Engineer: The target is primosomal replication protein N from Robbsia andropogonis: MNRLQLDGTVLERGTLRYTPAGVPVLDLKLHCVSEVEEAGFSRRVEVVVPARVAGGLTDALQRLALDRSMRFAGFLAPLKQQSRTLIFHITDLQDIV

The starting antibody Fv is: VH: EVQLVESGGGVVQPGRSLRLSCAASGFAFSILDMHWVRQAPGKGLEWVAVITRDGSKKYYADSVKGRFTISRDNSKSTLYLQMNNLRAEDTAVYYCARKNLLNSYYDGDYRVALDYWGQGTLVTVSS VL: QSVLTQPPSVSAAPGQKVTISCSGSSSNIGSKGVSWYQQLPGTAPKLLIYDNDDRDSGIPDRFSGSKSGTSATLGITGLQTGDEADYYCGTAYGSGYGAVFGGGTKLTVL

Here is the predicted structure of the unmutated complex.
């Protein structure tokens, strides 16, 4: 199973682009701050996550306010074959209020 | 697209004041520390000031301390530099720059890298 | 504030490799992350390397960074005429919130 859920905000957006088949693609950076428990101890973790969305969800992410907290769900994949860089591919988006 | 656009530069006489602005767009301004860096003609980069993301902490280079004030308005995504009692040595291009938000796992691991810079605005202090 | 020392200039031919050094102390390079910036003539600086050896987004892998002790090095391979620029190292300064830069190195591509 390759499933990831991150709560956070969009830090920045790249330019909307299209595949040769006409599928819209948007590159993003997510800002995620959490308090996590590990081995009985609580710690604060702040991360910037490179992300990508394709298809119909690109409209929502393009319009999302940069300060709006959301729940992002998706999977991890390398940037390209043999890359050590991982990209979070967003497949679902939900409000957290 | 991330953009930083400085404005407010010009020619002023020594002892006068000038206020610089930096308009930010394309990123979440309120979660990033912001800096001013200057470069005198033909010289290298000189760090001037920093303000933390929430505006709670401000730090200055010794050369400007007491004369310059950094501020920000997160509701307008704008950074400011108030420059008082200007001297000839303050003549420079002034850049605003944002701090790269580095992943944090442990407290106290401070690293400063400025990943986007504006085009700069020229301040000339001459009599 | 020029506590970071760089050579004033370096040069090499297209296709060659150069390194640019940045010497500091235990209070800066020895304990803090090093960044490298490129400034093309007439333009603003551009981040190349952060945290000693991490490339910023979109920076080609012929740019590399390293750190040993209180010294840092920017490496550039496959030199191109478009690499002709001033290069600055930087670290955190004082309280850890501010910055300090090296004096800059002019790279000439002959």
């Amino acid at each position: 199973m390759n499933r990831l859920q991150l709560d956070g905000t969009v830090l920045e957006r790249g330019t909307l682009r299209y595949t040769p088949a006409g599928v819209p693609v948007l590159d993003l950076k997510l800002h995620c701050v959490s308090e996590v428990e590990e081995a009985g101890f609580s710690r604060r973790v702040e991360v910037v996550v490179p992300a990508r969305v394709a298809g119909g969800l690109t409209d929502a992410l393009q319009r999302l306010a940069l300060d709006r907290s959301m729940r992002f769900a998706g999977f991890l994949a390398p940037l390209k074959q043999q890359s050590r860089t991982l990209i979070f591919h967003i497949t679902d988006l939900q409000d957290i209020v | 697209e991330v953009q930083l656009v400085e404005s407010g530069g010009g020619v002023v006489q020594p002892g006068r004041s000038l206020r610089l602005s930096c308009a930010a767009s394309g990123f979440a301004f309120s979660i990033l520390d912001m800096h001013w860096v200057r470069q005198a003609p033909g010289k290298g980069l000189e760090w001037v000031a920093v303000i933390t993301r929430d505006g709670s902490k401000k730090y200055y280079a010794d050369s400007v301390k007491g004369r310059f004030t950094i501020s920000r308005d997160n509701s307008k995504s704008t950074l400011y530099l108030q420059m008082n009692n200007l001297r000839a040595e303050d003549t420079a291009v002034y850049y605003c720059a944002r701090k790269n938000l580095l992943n944090s796992y442990y407290d106290g691991d401070y690293r400063v890298a400025l990943d986007y810079w504006g085009q700069g605005t020229l301040v000339t202090v001459s009599s | 504030q020029s506590v970071l020392t760089q050579p004033p200039s370096v040069s090499a031919a297209p296709g060659q490799k150069v390194t640019i050094s940045c010497s500091g102390s235990s209070s800066n390079i020895g304990s803090k992350g090093v960044s490298w910036y490129q400034q093309l003539p007439g333009t603003a600086p551009k981040l190349l390397i952060y945290d000693n050896d991490d490339r910023d987004s979109g920076i080609p892998d012929r740019f590399s960074g390293s750190k040993s002790g209180t010294s840092a090095t920017l490496g550039i391979t496959g030199l191109q005429t478009g690499d002709e620029a001033d290069y600055y190292c930087g670290t955190a300064y004082g309280s850890g919130y501010g910055a300090v830069f090296g004096g800059g190195t002019k790279l000439t591509v002959l």

Where does it sit?

Analyst: Against strands carrying Leu11, Glu12, His31 and Glu46 to Val48, mainly through CDR-H1 and CDR-H3. Unprefixed residues are the target's; H: and L: mark the antibody's heavy and light chains, each numbered sequentially. Every structure and binding outcome here is computed, not measured.

Engineer: With H:I31K, is the predicted hold as good as before?

Analyst: Yes, about as good. In CDR-H1, H:Ile31 rests against Leu11 and His31. Lysine keeps both contacts and adds hydrogen bonds to Thr9 and His31, which may only repay the cost of shedding water. The start remains the running best.

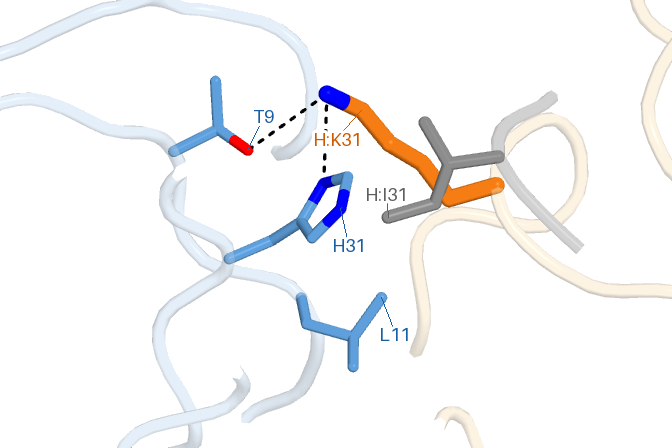
H:I31K beside Thr9, Leu11 and His31, with the old side chain gray, the new orange and target residues blue. In every panel, a dashed line is a polar contact in that particular model; the text follows the consensus of the predictions, so the two can differ.

Engineer: Does H:A28S do anything to predicted binding?

Analyst: Not really, so it is set aside. Like H:Ala28, serine touches Leu11 and pairs with its backbone. An extra hydrogen bond to Val10's backbone brings no evident benefit.

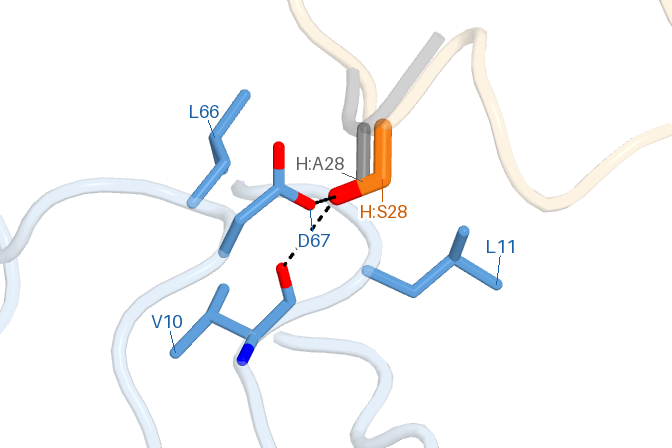
H:A28S with Val10, Leu11, Leu66 and Asp67.

Engineer: Should the combination H:L32Y, H:R53Y and H:Y116T be avoided?

Analyst: Yes, predicted binding drops sharply. Beforehand, H:Leu32 contacts Leu11, H:Arg53 in CDR-H2 forms a salt bridge with Glu46, and H:Tyr116 grazes Glu12. The variant has no reliable placement, and the blame cannot be apportioned.

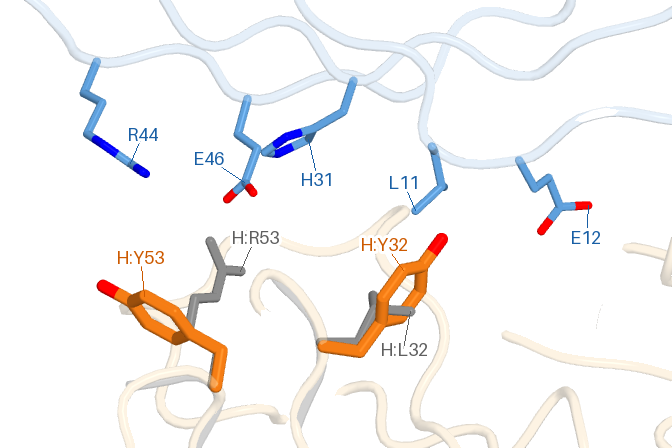
H:R53Y and H:L32Y superposed on the earlier pose, near Leu11, His31 and Glu46.

Engineer: Does H:F27L retain, exceed or fall short of the running best's predicted binding?

Analyst: It falls short. H:Phe27 only brushes Leu11, Glu12 and Leu66, yet leucine leaves the docking uncertain. The ring may support CDR-H1's shape.

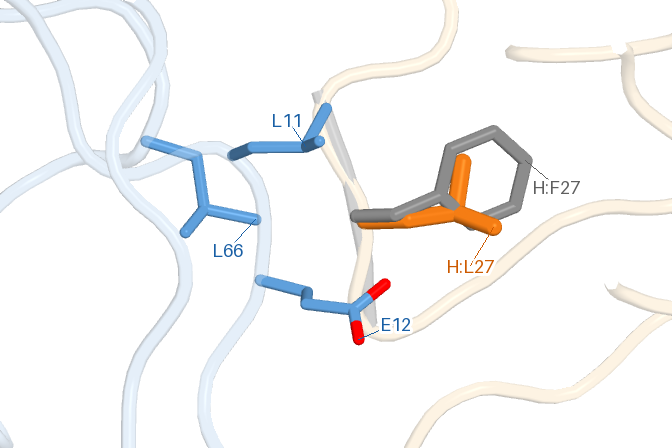
H:F27L with Leu11, Glu12 and Leu66.

Engineer: Does H:S30Q give better predicted affinity?

Analyst: No, about equal. H:Ser30 skims Asp67, and the longer glutamine reaches Leu66 too, but just as lightly. Serine stays.

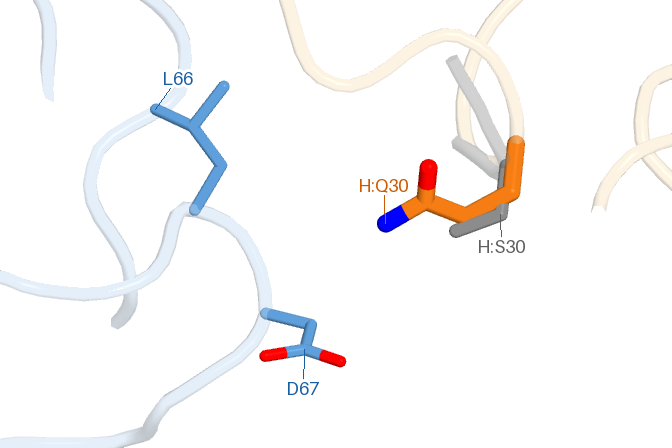
H:S30Q beside Leu66 and Asp67.

Engineer: Does H:L101F reduce the modelled hold?

Analyst: No, it becomes firmer, making this the running best. In CDR-H3, H:Leu101 lies against His31, Glu46 and Val48; phenylalanine trades His31 for Val47. Its broad ring probably covers this strand better, even though hydrogen bonds from H:Ser104 to Glu46 and H:Tyr105 to Glu38 disappear.

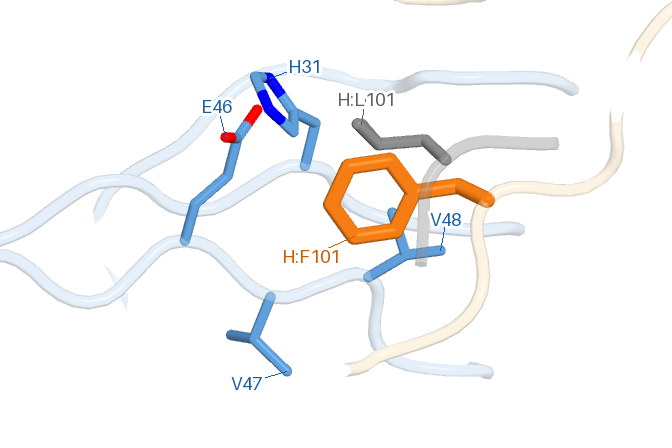
H:L101F with His31, Glu46, Val47 and Val48.

Engineer: Is the H:R53G variant expected to hold on as well?

Analyst: No, less well. Glycine loses the Glu46 salt bridge, a likely cause. Elsewhere, H:Asn103 gains packing with Val48, while H:Asp115 comes near the similarly charged Glu12.

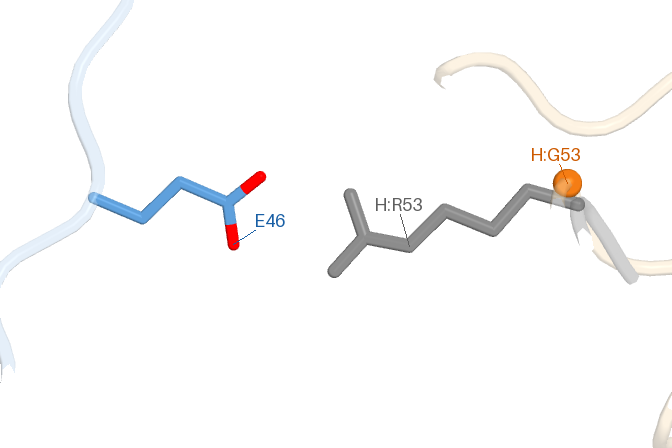
H:R53G and Glu46.

Engineer: Do H:R98Y, H:F101L and H:Y105K together affect predicted binding?

Analyst: Yes, they weaken it greatly. They remove H:Arg98's salt-bridging charge at Glu12, the ring over Glu46 to Val48, and the tyrosine against Arg43; no dependable pose emerges. Leucine at H:101 is tolerated in the start, so that reversal alone seems an insufficient explanation.

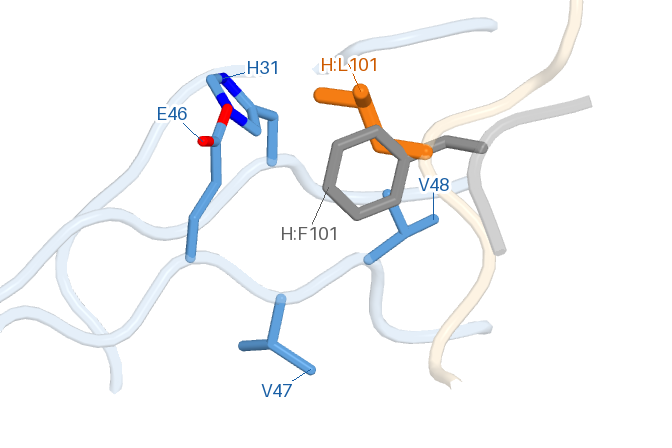
H:F101L with His31, Glu46, Val47 and Val48.

Engineer: Should H:N103F be avoided?

Analyst: Yes, computed binding drops. H:Asn103 touches Val47 and hydrogen-bonds to Val48's backbone. Phenylalanine's side chain cannot make that bond and finds no lasting contact, suggesting this spot needs a polar group.

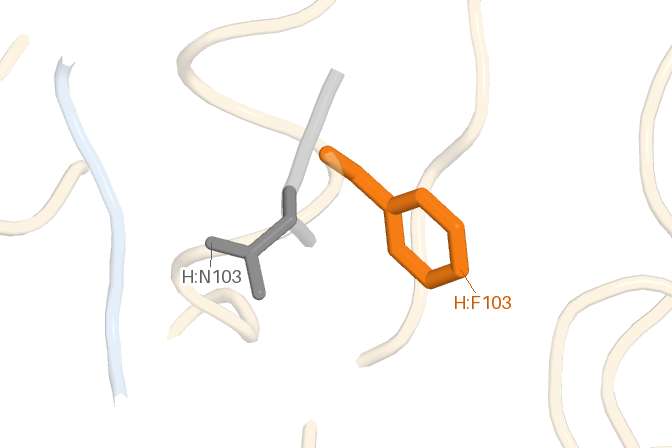
H:N103F, with the old binder superposed on the new pose and no target residue near enough to draw.

Engineer: How does H:R53K compare with the running best?

Analyst: Its predicted binding falls short. Lysine still pairs with Glu46, so charge alone seems insufficient. Arginine's reach and broad guanidinium group may supply what both lysine and glycine lack.

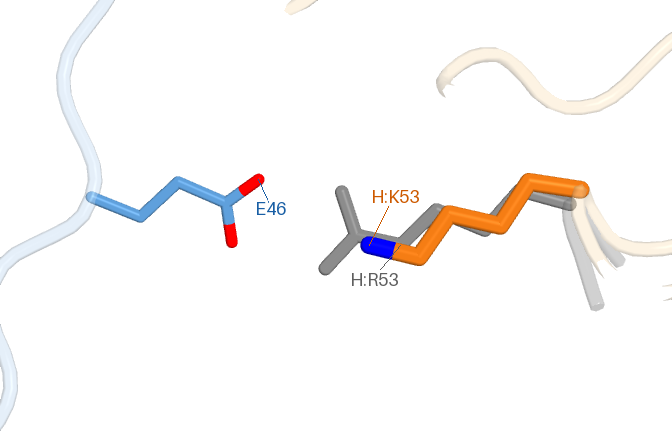
H:R53K and Glu46.

Engineer: Does H:F27D improve predicted affinity?

Analyst: No, it is far poorer. In the running best, H:Phe27 leans on Glu12; with aspartate, no convincing arrangement appears. Losing the ring may unsettle the loop, and a carboxylate near Glu12 could add repulsion.

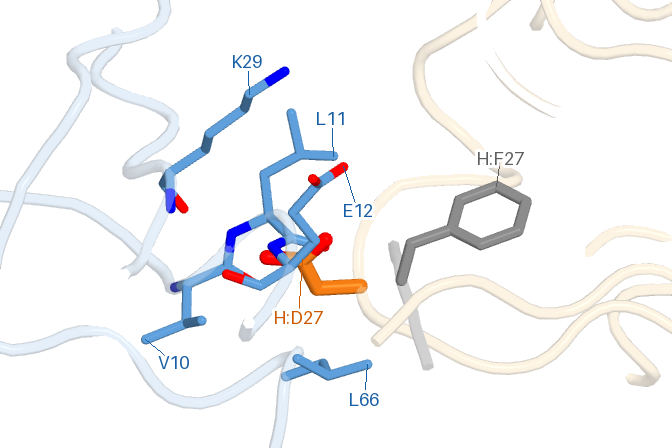
H:F27D superposed on the earlier pose, near Leu11, Glu12, Lys29 and Leu66.

Engineer: Does H:I31L loosen the modelled hold?

Analyst: No, it tightens, and this becomes the running best. Leucine meets Leu11 and His31 just as isoleucine does, so the contacts don't explain the gain. Its different branching may fit more comfortably.

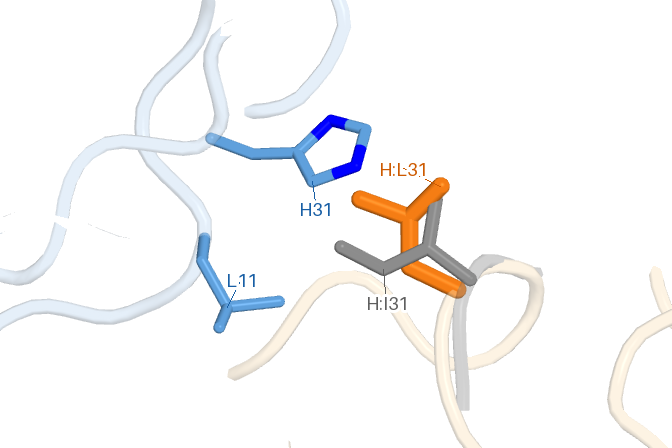
H:I31L with Leu11 and His31.

Engineer: With H:G26I, H:R98G and H:Y116R, is the predicted hold as good?

Analyst: No, it is much weaker. H:Gly26 and H:Tyr116 lie lightly against Glu12, which H:Arg98 salt-bridges. The variant cannot be placed with confidence. Losing that bridge is a plausible cause, but it is not isolated.

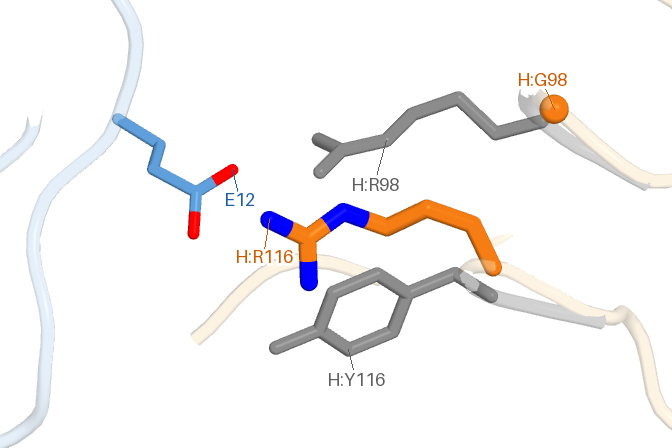
H:Y116R and H:R98G superposed on the earlier pose, beside Glu12.

Engineer: Do H:L32P, H:F101I and H:Y105I change predicted binding?

Analyst: Yes, they weaken it severely. The original side chains meet Leu11, the Glu46 to Val48 stretch and, faintly, Arg43, respectively; the variant has no trustworthy pose. Proline could distort CDR-H1 while CDR-H3 loses two rings, but the effects are inseparable.

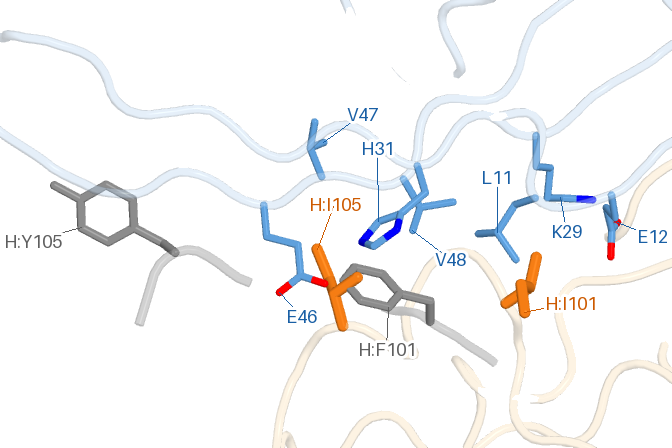
H:F101I and H:Y105I with target residues including Leu11, His31, Glu46, Val47 and Val48.

Engineer: Should the combination H:A28Q, H:N100K and L:D54W be avoided?

Analyst: No, it boosts predicted binding greatly, and all three edits join the running best. H:Gln28 keeps alanine's Leu11 contacts, adds hydrogen bonds to Thr9 and the backbones of Val10 and Leu66, and packs against Leu66. In CDR-L2, L:Trp54 lies against Arg84, where aspartate has no stable contact, and neighbouring L:Asp53 gains a salt bridge and backbone hydrogen bond with that arginine.

Glutamine's reach and tryptophan's flat face plausibly help, but no edit earns individual credit. There are possible costs too: H:Lys100 puts a positive charge near Lys29, which asparagine merely grazes, and H:Leu32 stops packing against Leu11.

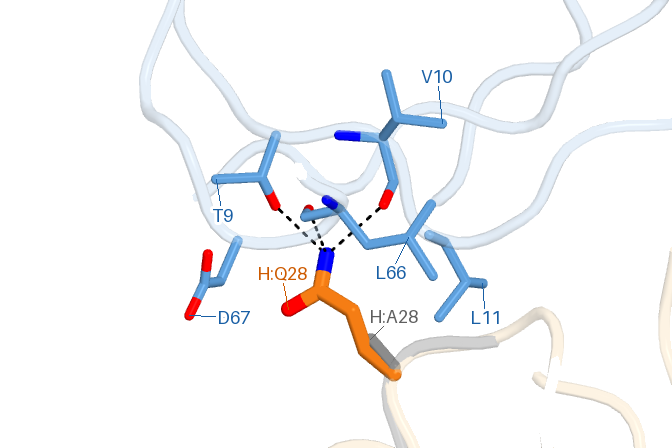
H:A28Q with Thr9, Val10, Leu11, Leu66 and Asp67.

Engineer: Does H:G26Y retain, exceed or fall short of that predicted binding?

Analyst: It retains it. Tyrosine, like glycine, only skirts Leu11, Glu12, Arg13 and Leu66, so there seems to be room but little to gain. Glycine stays.

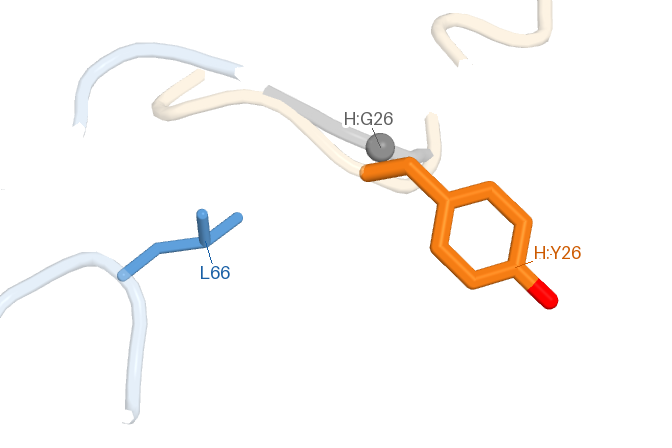
H:G26Y beside Leu66.

Engineer: Does H:F27I give better predicted affinity?

Analyst: No, far poorer. Isoleucine packs against Glu12, which phenylalanine only brushes here, while H:Gln28 gains contact with Asp67 and H:Asp115 bridges to Lys29. Those additions don't explain the loss. As with leucine and aspartate, the missing ring may matter for loop shape.

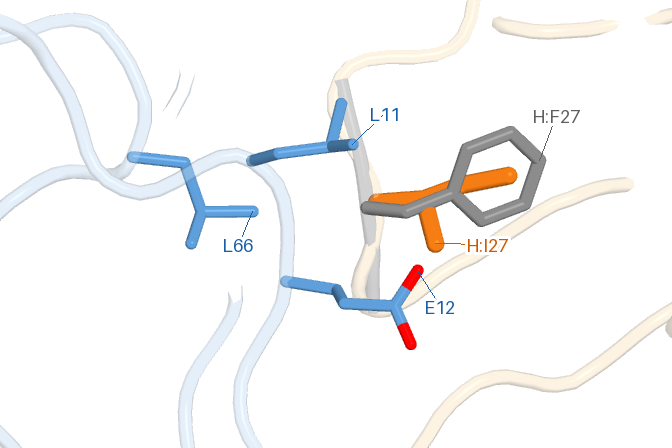
H:F27I with Leu11, Glu12 and Leu66.

Engineer: Which design is best overall?

Analyst: The one carrying H:A28Q, H:I31L, H:N100K, H:L101F and L:D54W, predicted to bind far better than the start, with a confidently modelled interface: VH: EVQLVESGGGVVQPGRSLRLSCAASGFQFSLLDMHWVRQAPGKGLEWVAVITRDGSKKYYADSVKGRFTISRDNSKSTLYLQMNNLRAEDTAVYYCARKKFLNSYYDGDYRVALDYWGQGTLVTVSS VL: QSVLTQPPSVSAAPGQKVTISCSGSSSNIGSKGVSWYQQLPGTAPKLLIYDNDWRDSGIPDRFSGSKSGTSATLGITGLQTGDEADYYCGTAYGSGYGAVFGGGTKLTVL

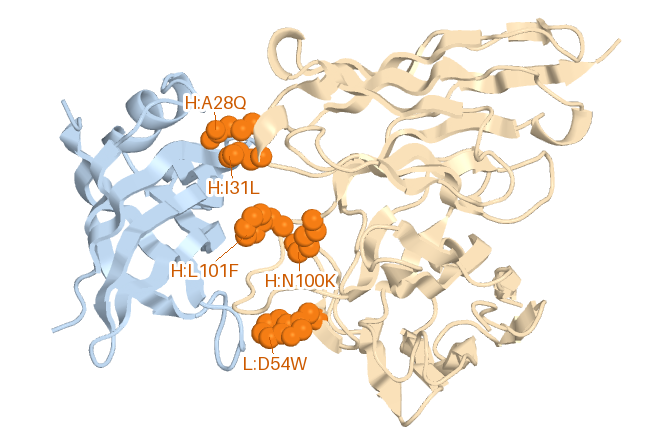
The final complex, target pale blue and binder pale orange, with side chains that differ from the start as orange spheres.

Engineer: What does this target want from a binder?

Analyst: The predictions favor leucine at H:31 against Leu11 and His31, phenylalanine at H:101 over Glu46 to Val48, asparagine at H:103 for Val48's backbone, and arginine at H:53 for Glu46. They also favor H:Gln28, H:Lys100 and L:Trp54 as a set, with contacts extending to Thr9, Leu66 and Arg84. H:Arg98 at Glu12 looks worth keeping, though it is only ever replaced alongside other residues.

They argue against replacing H:Phe27 despite its modest contacts, shortening H:Arg53 even to lysine, or putting phenylalanine at H:103. The larger side chains tried at H:26 and H:30 change little, and extra hydrogen bonds alone do not ensure better predicted binding.